Nanobody recognition of a methionine-rich helical surface

Methionine side chains are flexible and largely nonpolar, so a surface rich in them offers few directional interactions to fix a partner in place. This is the problem posed by a mostly helical site on the viral A-type inclusion protein from a Saprospiraceae bacterium.

Target sequence: MRITLFLLISFFCSCNEKQKAAEPAQNPLYEEVMAIHDQVMPEMTTIHNLKKDLKALEKPETKDIILAQVKGLNDADEAMMTWMAAFKVPEDKTQEEAYLLLEKEKIKQVSDLMYASMESAKKMIDSLQIQNK

Starting nanobody sequence: QVQLQESGGGLVQAGDSLRLSCAASGRNFRFYTIGWFRQAPGKEREFVAASSWGTNYADSVKGRFTISRNNAKNTVYLQMNSLKPEDTAVYYCVAEMIAAVGLVSPEDEYDYWGQGTQVTVSS

Predicted starting complex, target first:
């Protein structure tokens, strides 16, 4: 009656009637691709901070090795941005699985590049900070 | 293209909490920075919070507001605690493609805007 009825009415707002209720993330392979992306994306903050830390340690005698580390981090950033910009699941469902399998391998390679660039930068920072004490 | 719909606004007392929701549609929601701007009467729109590859907040809301996202549900939330009359504004959900440079973008770099939801905090 009273409160129960009005609660039901309040949820009939402007929904798309042709909406496919079961559409997002129905494909397990799509979820596998996105799990890799979502796991590594927070490390963009790590990459940003590592670039700042490297630049703060720059001296004339270390400039070239610091620039090389920053370039590696930038290349990893760019690889992720390029992957996201190009990612588009085909509308043809017969092509979807093959596409997602290829993209899964691509995002794995991007993830590996990001982690490798961060590991390399962290080792360089540790070495420079020890030597500069 | 992304379409944004805010909900959860309302009238509350100072010290109360509200949670705003932003439902997003469109392809590749997880590739977008989703955030919030607000505009109080007679004032310019101002940045509130953004969820990108990290989170960022305006100084005026740090420690009181929390942005979070659920990529599976295409939804971003703004949990607003310890509300003050100064938080009274229309709150807009905004979106732009994630970028590698910086977490805070100027107002004109957000391509997509919701209709806005009113938050009123009485003293």
């Amino acid at each position: 009656m009273r409160i129960t009825l009005f609660l039901l009415i309040s949820f009939f707002c402007s929904c798309n009637e042709k909406q496919k209720a079961a559409e997002p993330a129905q494909n397990p392979l799509y979820e596998e691709v996105m799990a890799i992306h979502d796991q590594v994306m927070p490390e963009m903050t790590t990459i940003h901070n590592l670039k700042k830390d490297l630049k703060a340690l720059e001296k004339p005698e270390t400039k070239d090795i610091i620039l090389a580390q920053v370039k590696g981090l930038n290349d990893a950033d760019e690889a992720m941005m390029t992957w996201m910009a190009a990612f588009k699941v085909p509308e043809d469902k017969t092509q979807e699985e093959a596409y997602l399998l290829l993209e899964k391998e691509k995002i794995k390679q991007v993830s590996d590049l990001m982690y490798a660039s961060m590991e390399s930068a962290k080792k360089m920072i540790d070495s420079l900070q020890i030597q500069n004490k | 293209q992304v379409q944004l719909q805010e909900s959860g606004g309302g009238l509350v007392q100072a010290g109360d909490s509200l949670r705003l929701s932003c439902a997003a549609s469109g392809r590749n929601f997880r590739f977008y920075t989703i955030g919030w701007f607000r505009q109080a009467p007679g004032k310019e729109r101002e940045f509130v919070a953004a969820s990108s590859w990290g989170t960022n907040y305006a100084d005026s809301v740090k420690g009181r507001f929390t942005i979070s996202r659920n990529n599976a549900k295409n939804t971003v939330y703004l949990q607003m605690n310890s509300l003050k009359p100064e938080d009274t504004a229309v709150y807009y959900c905004v979106a732009e493609m994630i970028a590698a440079v910086g977490l805070v973008s100027p107002e004109d770099e957000y391509d997509y805007w919701g209709q806005g939801t009113q938050v009123t905090v009485s003293s």

Numbering is sequential along each chain, rather than following an antibody scheme. All structures are predicted, and all outcomes are computed from them rather than measured. Replacements are always made in the binder, and each design is compared with the incumbent, the best design so far.

(1) Replacing arginine 30 with lysine and phenylalanine 31 with tyrosine, both in CDR1, gives a poorer predicted binder. Originally, Arg30 forms a salt bridge with target Asp38 and lies against Met34, while Phe31 nestles among target Met34, His37, Trp83, Met84 and Phe87. The variant cannot be placed reliably, so the cost of shortening the cation or adding a hydroxyl is unclear.

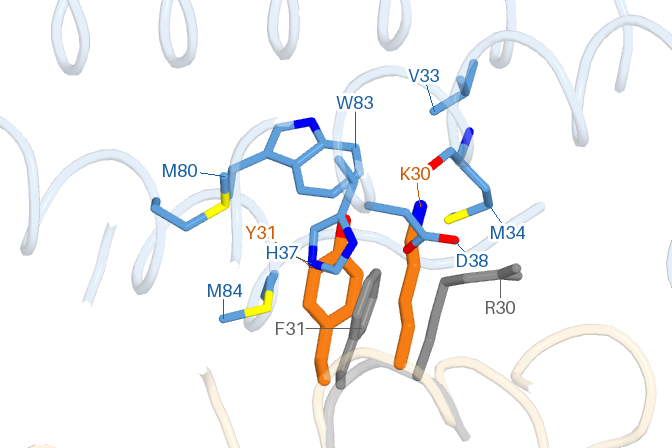
Arginine 30 to lysine and phenylalanine 31 to tyrosine, overlaid on the earlier pose near target Met34, Asp38 and Trp83, with old side chains gray, new ones orange and target residues blue. These views use one predicted model apiece and draw its polar contacts as dashes; the text goes by what most predictions agree on, which may be fewer bonds.

(2) With arginine 30 changed to glycine and phenylalanine 31 to methionine, the design is a far poorer predicted binder. Its pose is again uncertain. Losing both the charge that pairs with target Asp38 and the neighbouring aromatic ring plausibly removes an anchor.

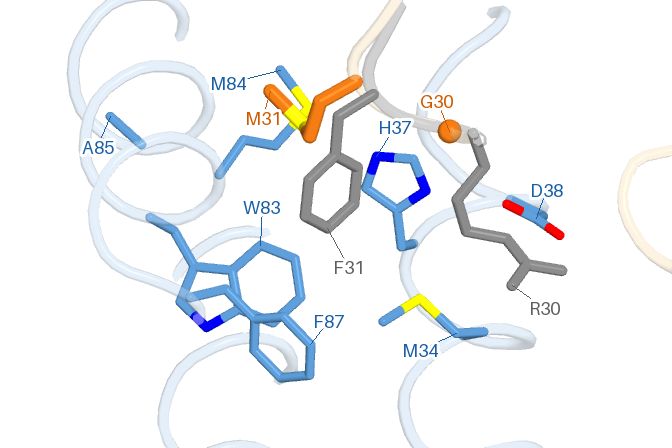
Arginine 30 to glycine and phenylalanine 31 to methionine, overlaid on the earlier pose near target Met34, Asp38 and Phe87.

(3) Methionine 97 to phenylalanine and alanine 99 to serine, in CDR3, yield a better predicted binder, and both are carried forward. Neither original residue makes a consistent contact, nor does Ser99, but Phe97 reaches target Met84. Binder Arg30 also gains a salt bridge to target Glu31. Aromatic rings pack well against methionine, making Phe97 the likelier contributor.

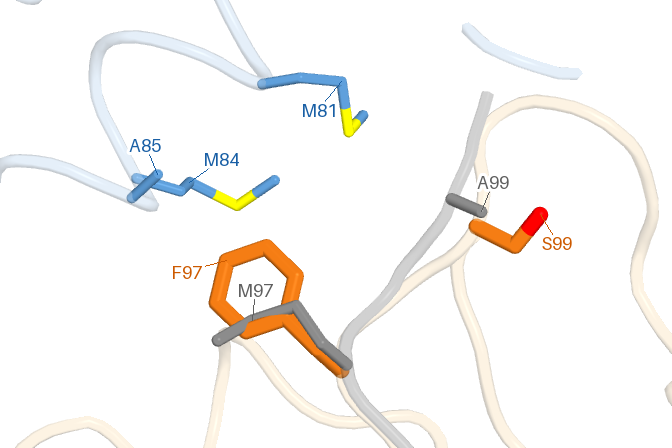
Methionine 97 to phenylalanine and alanine 99 to serine, with target Met81, Met84 and Ala85.

(4) The design combining glycine 54 to serine in CDR2 with glycine 102 to proline in CDR3 is a better predicted binder and becomes the incumbent. Position 54 has no persistent contact before or after. Pro102 rests against target His48, which the glycine did not, and may also stiffen the loop.

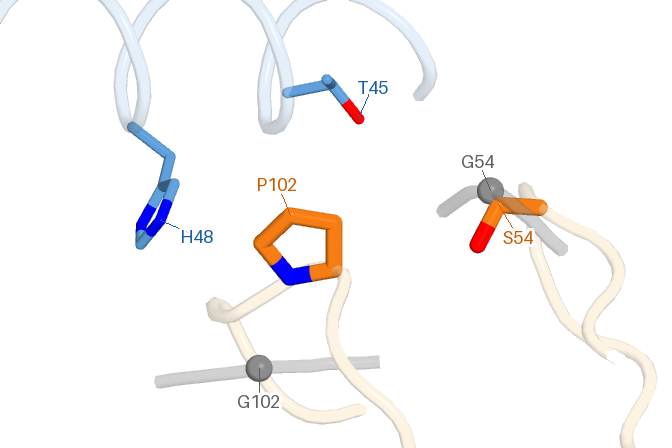
Glycine 102 to proline and glycine 54 to serine, with target Thr45 and His48.

(5) Changing phenylalanine 31 to methionine and proline 102 to isoleucine produces a much poorer predicted binder. Met31 keeps most of the ring's partners but loses target His37, and Ile102 gives up target His48. Added packing by binder Arg30 and Ile98 apparently fails to compensate.

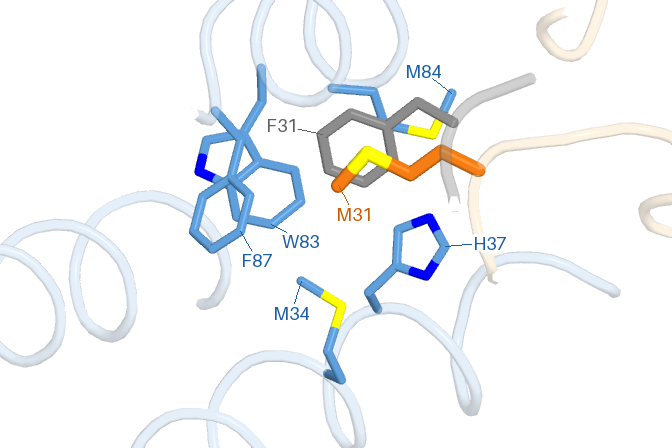
Phenylalanine 31 to methionine, with target Met34, His37, Trp83, Met84 and Phe87.

(6) Phenylalanine 31 to leucine, with serine 99 to lysine, also makes a far poorer predicted binder. Leu31 retains target His37 and Met84 but loses Met34, Trp83 and Phe87, while position 99 only grazes target Met81 in either form. This suggests that hydrophobicity cannot substitute for the ring's breadth.

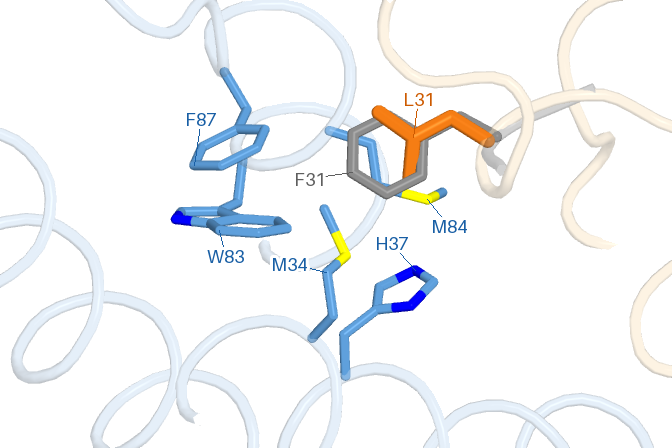
Phenylalanine 31 to leucine, with target Met34, His37, Trp83, Met84 and Phe87.

(7) Replacing asparagine 28 with isoleucine in CDR1 and tryptophan 53 with phenylalanine in CDR2 leaves a markedly poorer predicted binder. Asn28 hydrogen-bonds to the backbone of target Phe87, whereas isoleucine can only lean on that residue. Trp53 covers target Met41, Pro42, Met44 and Thr45, and the smaller ring misses Pro42. Either loss could matter.

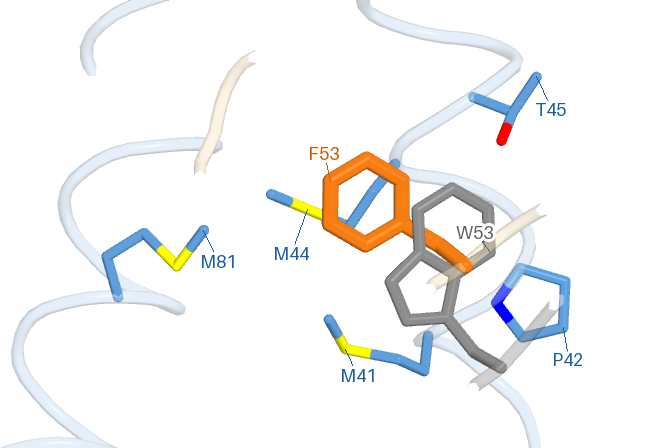
Tryptophan 53 to phenylalanine, with target Met41, Pro42, Met44 and Thr45.

(8) With CDR1 arginine 27 changed to tryptophan and arginine 30 to glutamine, the result is a far poorer predicted binder, with no dependable pose. In the incumbent, Arg27 hydrogen-bonds to the target's Phe87 backbone and lies against the like-charged Lys88. Removing that repulsion brings no evident rescue, perhaps because neutral Gln30 cannot form the salt bridges to target Glu31 and Asp38.

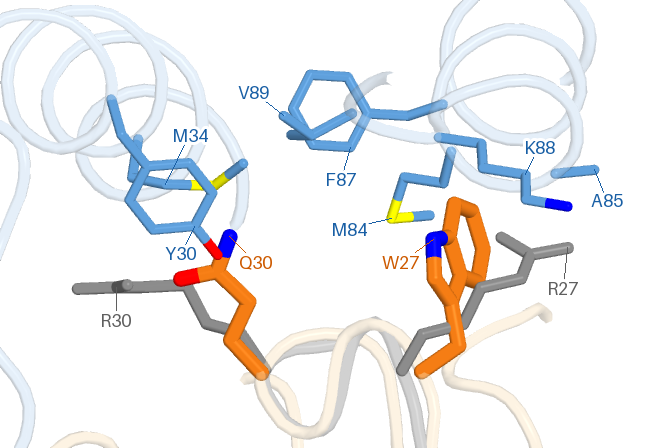
Arginine 27 to tryptophan and arginine 30 to glutamine, overlaid on the earlier pose near target Met34, Phe87 and Lys88.

(9) Isoleucine 34 to methionine in CDR1 and leucine 103 to aspartate in CDR3 give a better predicted binder, which takes over as incumbent. Neither position engages the target consistently before or after, so the contacts leave this gain unexplained.

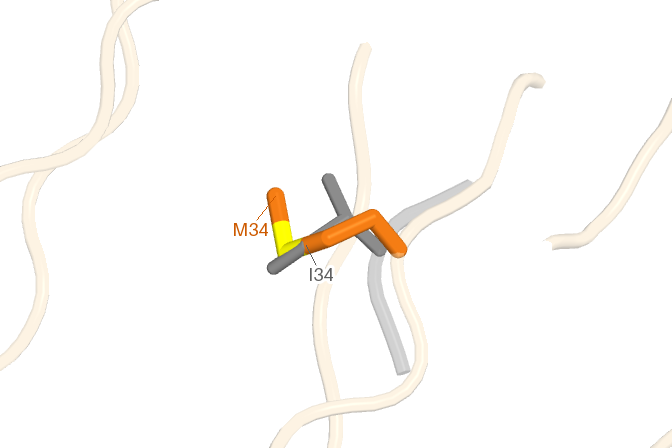
Isoleucine 34 to methionine in the binder, with no target residue near enough to draw.

(10) When asparagine 28 and phenylalanine 31 both become leucine, the design is a much poorer predicted binder. No reliable pose emerges. Leucine has neither the amide that bonds to the target's Phe87 backbone nor the ring that reaches target Trp83, so CDR1 probably loses its grip.

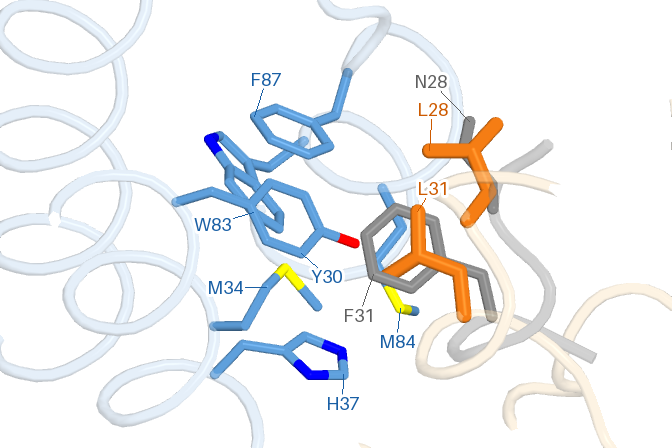
Asparagine 28 and phenylalanine 31 to leucine, with target Met34, Trp83 and Phe87.

(11) Asparagine 28 to serine with phenylalanine 31 to tyrosine makes a far poorer predicted binder, again without a trustworthy pose. Although both replacements are conservative, serine may be too short to reach the target backbone, and tyrosine's hydroxyl may not suit the largely nonpolar pocket.

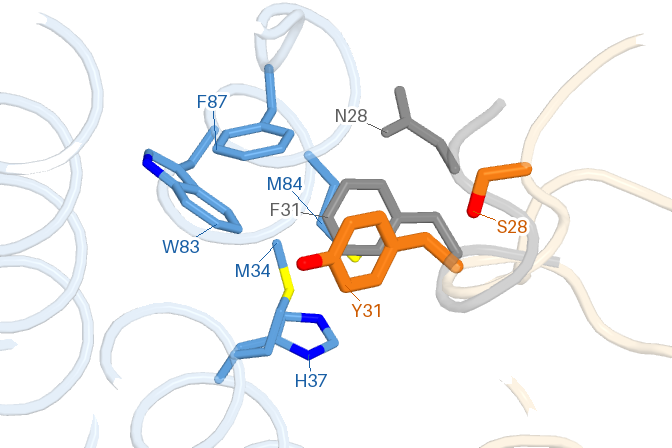
Asparagine 28 to serine and phenylalanine 31 to tyrosine, overlaid on the earlier pose near target His37, Trp83 and Phe87.

(12) Changing CDR3 valine 101 to alanine and aspartate 103 to arginine yields a poorer predicted binder. Val101 sits against target His48, a contact that alanine loses. Position 103 has no steady partner with either charge, leaving the lost packing as the visible explanation.

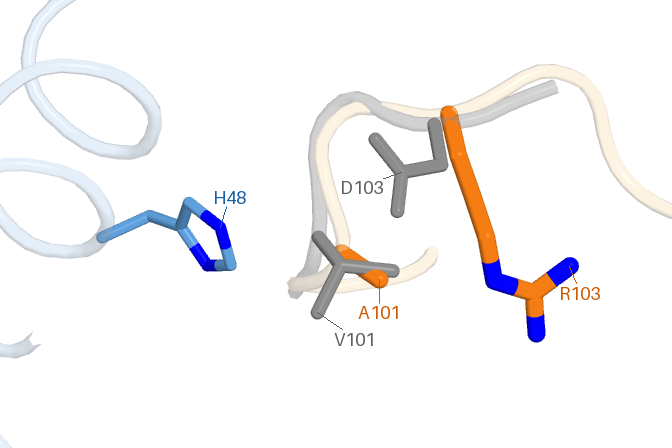
Valine 101 to alanine and aspartate 103 to arginine, with target His48.

(13) The design pairing phenylalanine 97 to tyrosine with valine 101 to alanine is a far poorer predicted binder. In the incumbent, Phe97 spans target Met81, Met84 and Ala85. Tyr97 hydrogen-bonds to the backbone of the latter pair but packs only against Met84, and Ala101 again misses target His48. The new bonds seem a poor exchange for nonpolar contact.

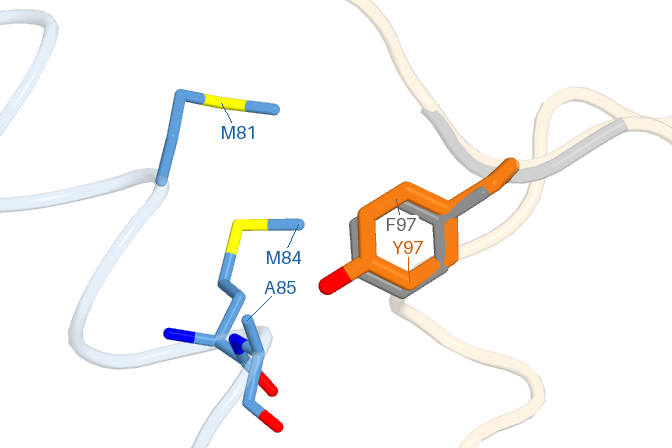
Phenylalanine 97 to tyrosine, with target Met81, Met84 and Ala85.

(14) Arginine 27 to lysine and CDR3 alanine 100 to phenylalanine produce a poorer predicted binder. Arg27 only brushes target Val89 in this incumbent, and lysine finds no regular partner. Phe100 keeps alanine's contact with target Met81 and extends to Asp77 and Glu78, whose carboxylates may be unfavorable neighbours for a nonpolar ring.

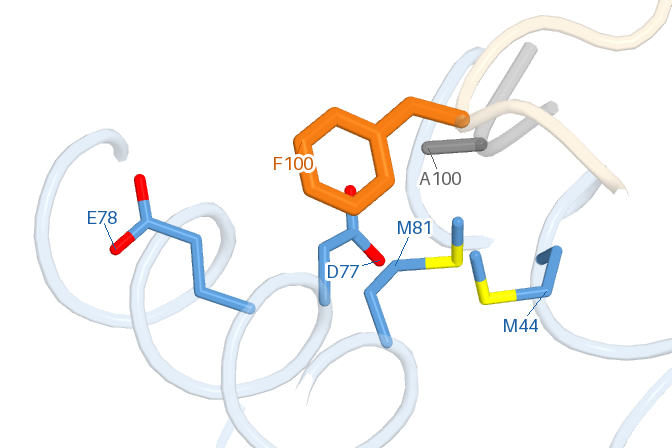
Alanine 100 to phenylalanine, with target Met44, Asp77, Glu78 and Met81.

(15) Replacing both phenylalanine 31 and CDR3 isoleucine 98 with leucine gives a much poorer predicted binder, whose placement is uncertain. Ile98 normally lies against target Met41, and its isomer might fit differently. However, every design lacking Phe31 has fared poorly, so little can be concluded about position 98.

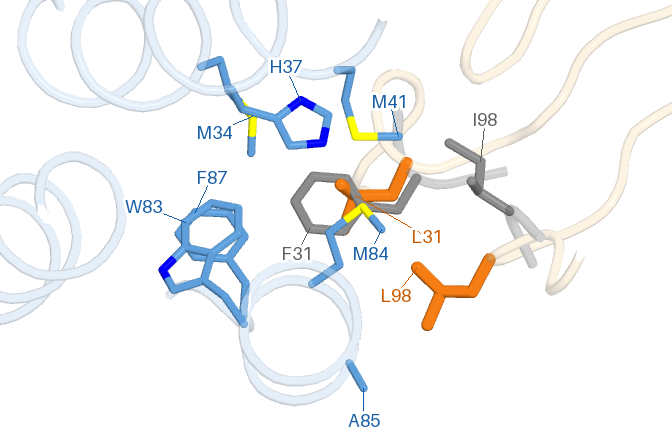
Phenylalanine 31 and isoleucine 98 to leucine, with target Met34, Met41, Trp83 and Met84.

(16) With asparagine 28 changed to proline and valine 101 to alanine, the design is a far poorer predicted binder. Proline cannot donate the hydrogen bond to target Phe87 and merely skims that residue and Tyr30. Ala101 loses target His48, and binder Phe97 slips off target Met81. A new bond from binder Arg27 to the target's Met84 backbone appears insufficient.

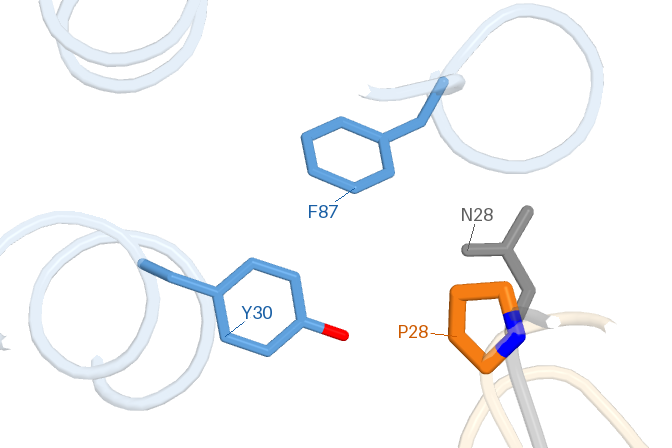
Asparagine 28 to proline, with target Tyr30 and Phe87.

(17) Valine 101 to glycine and proline 102 to alanine make a poorer predicted binder. Ala102 preserves the contact with target His48, but Gly101 loses it. Both replacements also free the backbone, so reduced packing and a looser loop are each plausible causes.

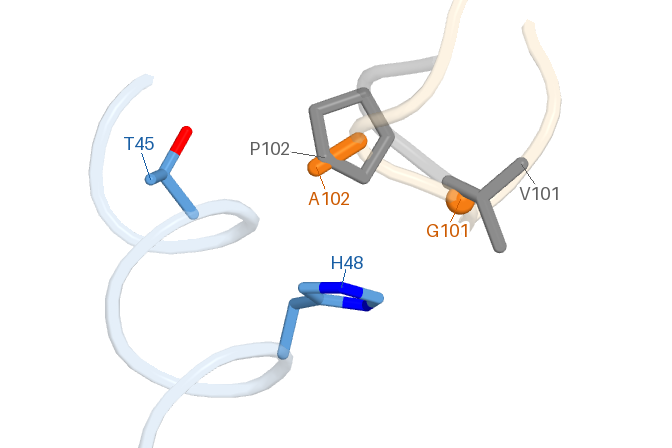
Valine 101 to glycine and proline 102 to alanine, with target Thr45 and His48.

(18) Changing arginine 27 to glycine and phenylalanine 97 to asparagine results in a poorer predicted binder. Gly27 loses a marginal contact, while the small, polar Asn97 abandons target Met81, Met84 and Ala85. The pose shifts: binder Asn28 trades the target's Phe87 backbone for Tyr30, and binder Val101 leaves target His48. This suggests that Phe97 helps orient the nanobody.

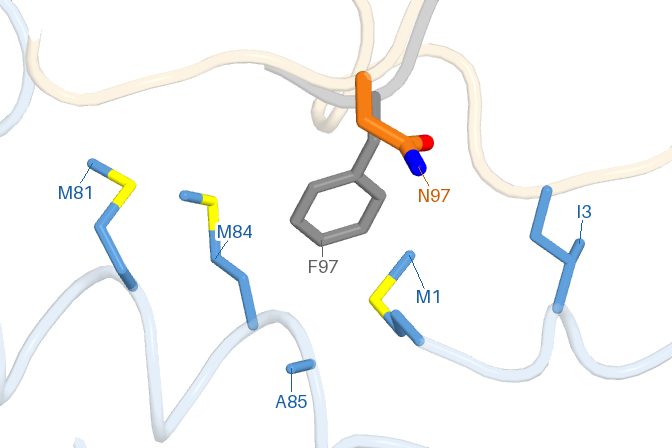
Phenylalanine 97 to asparagine, with target Met81, Met84 and Ala85.

The best design overall is design 9, a far better predicted binder than the start, with a confidently modelled interface. It carries the replacements Met34, Ser54, Phe97, Ser99, Pro102 and Asp103.

Final nanobody sequence: QVQLQESGGGLVQAGDSLRLSCAASGRNFRFYTMGWFRQAPGKEREFVAASSWSTNYADSVKGRFTISRNNAKNTVYLQMNSLKPEDTAVYYCVAEFISAVPDVSPEDEYDYWGQGTQVTVSS

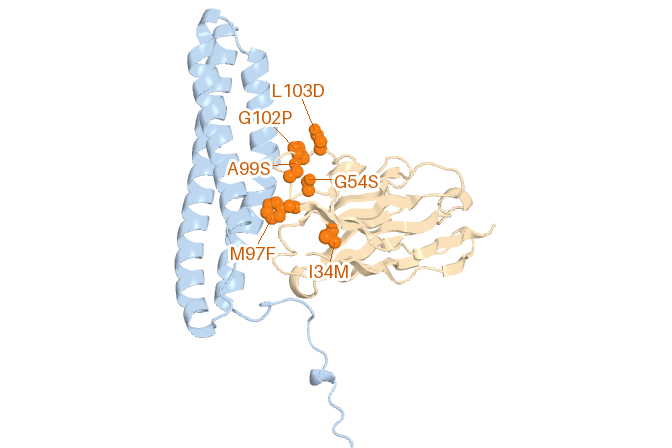
The final complex, with the target pale blue, the binder pale orange and side chains that differ from the start as orange spheres.

Because replacements came in pairs, preferences at single positions remain inferences. In CDR1, the predictions favor phenylalanine at 31 for the pocket formed by target Met34, His37, Trp83, Met84 and Phe87. They also favor an asparagine amide at 28 for the target's Phe87 backbone, and arginine at 30 for target Glu31 and Asp38. In CDR2, a broad tryptophan ring at 53 suits the target helix around Met41. In CDR3, they favor phenylalanine at 97 over target Met81, Met84 and Ala85, with compact nonpolar neighbours: Ile98 against target Met41, Ala100 against target Met81, and Val101 and Pro102 against target His48. They argue against aliphatic or hydroxylated substitutes at 31, polar groups at 97, removing the amide at 28 or the charge at 30, shrinking 101, and adding bulk at 100 beside the target's acidic residues.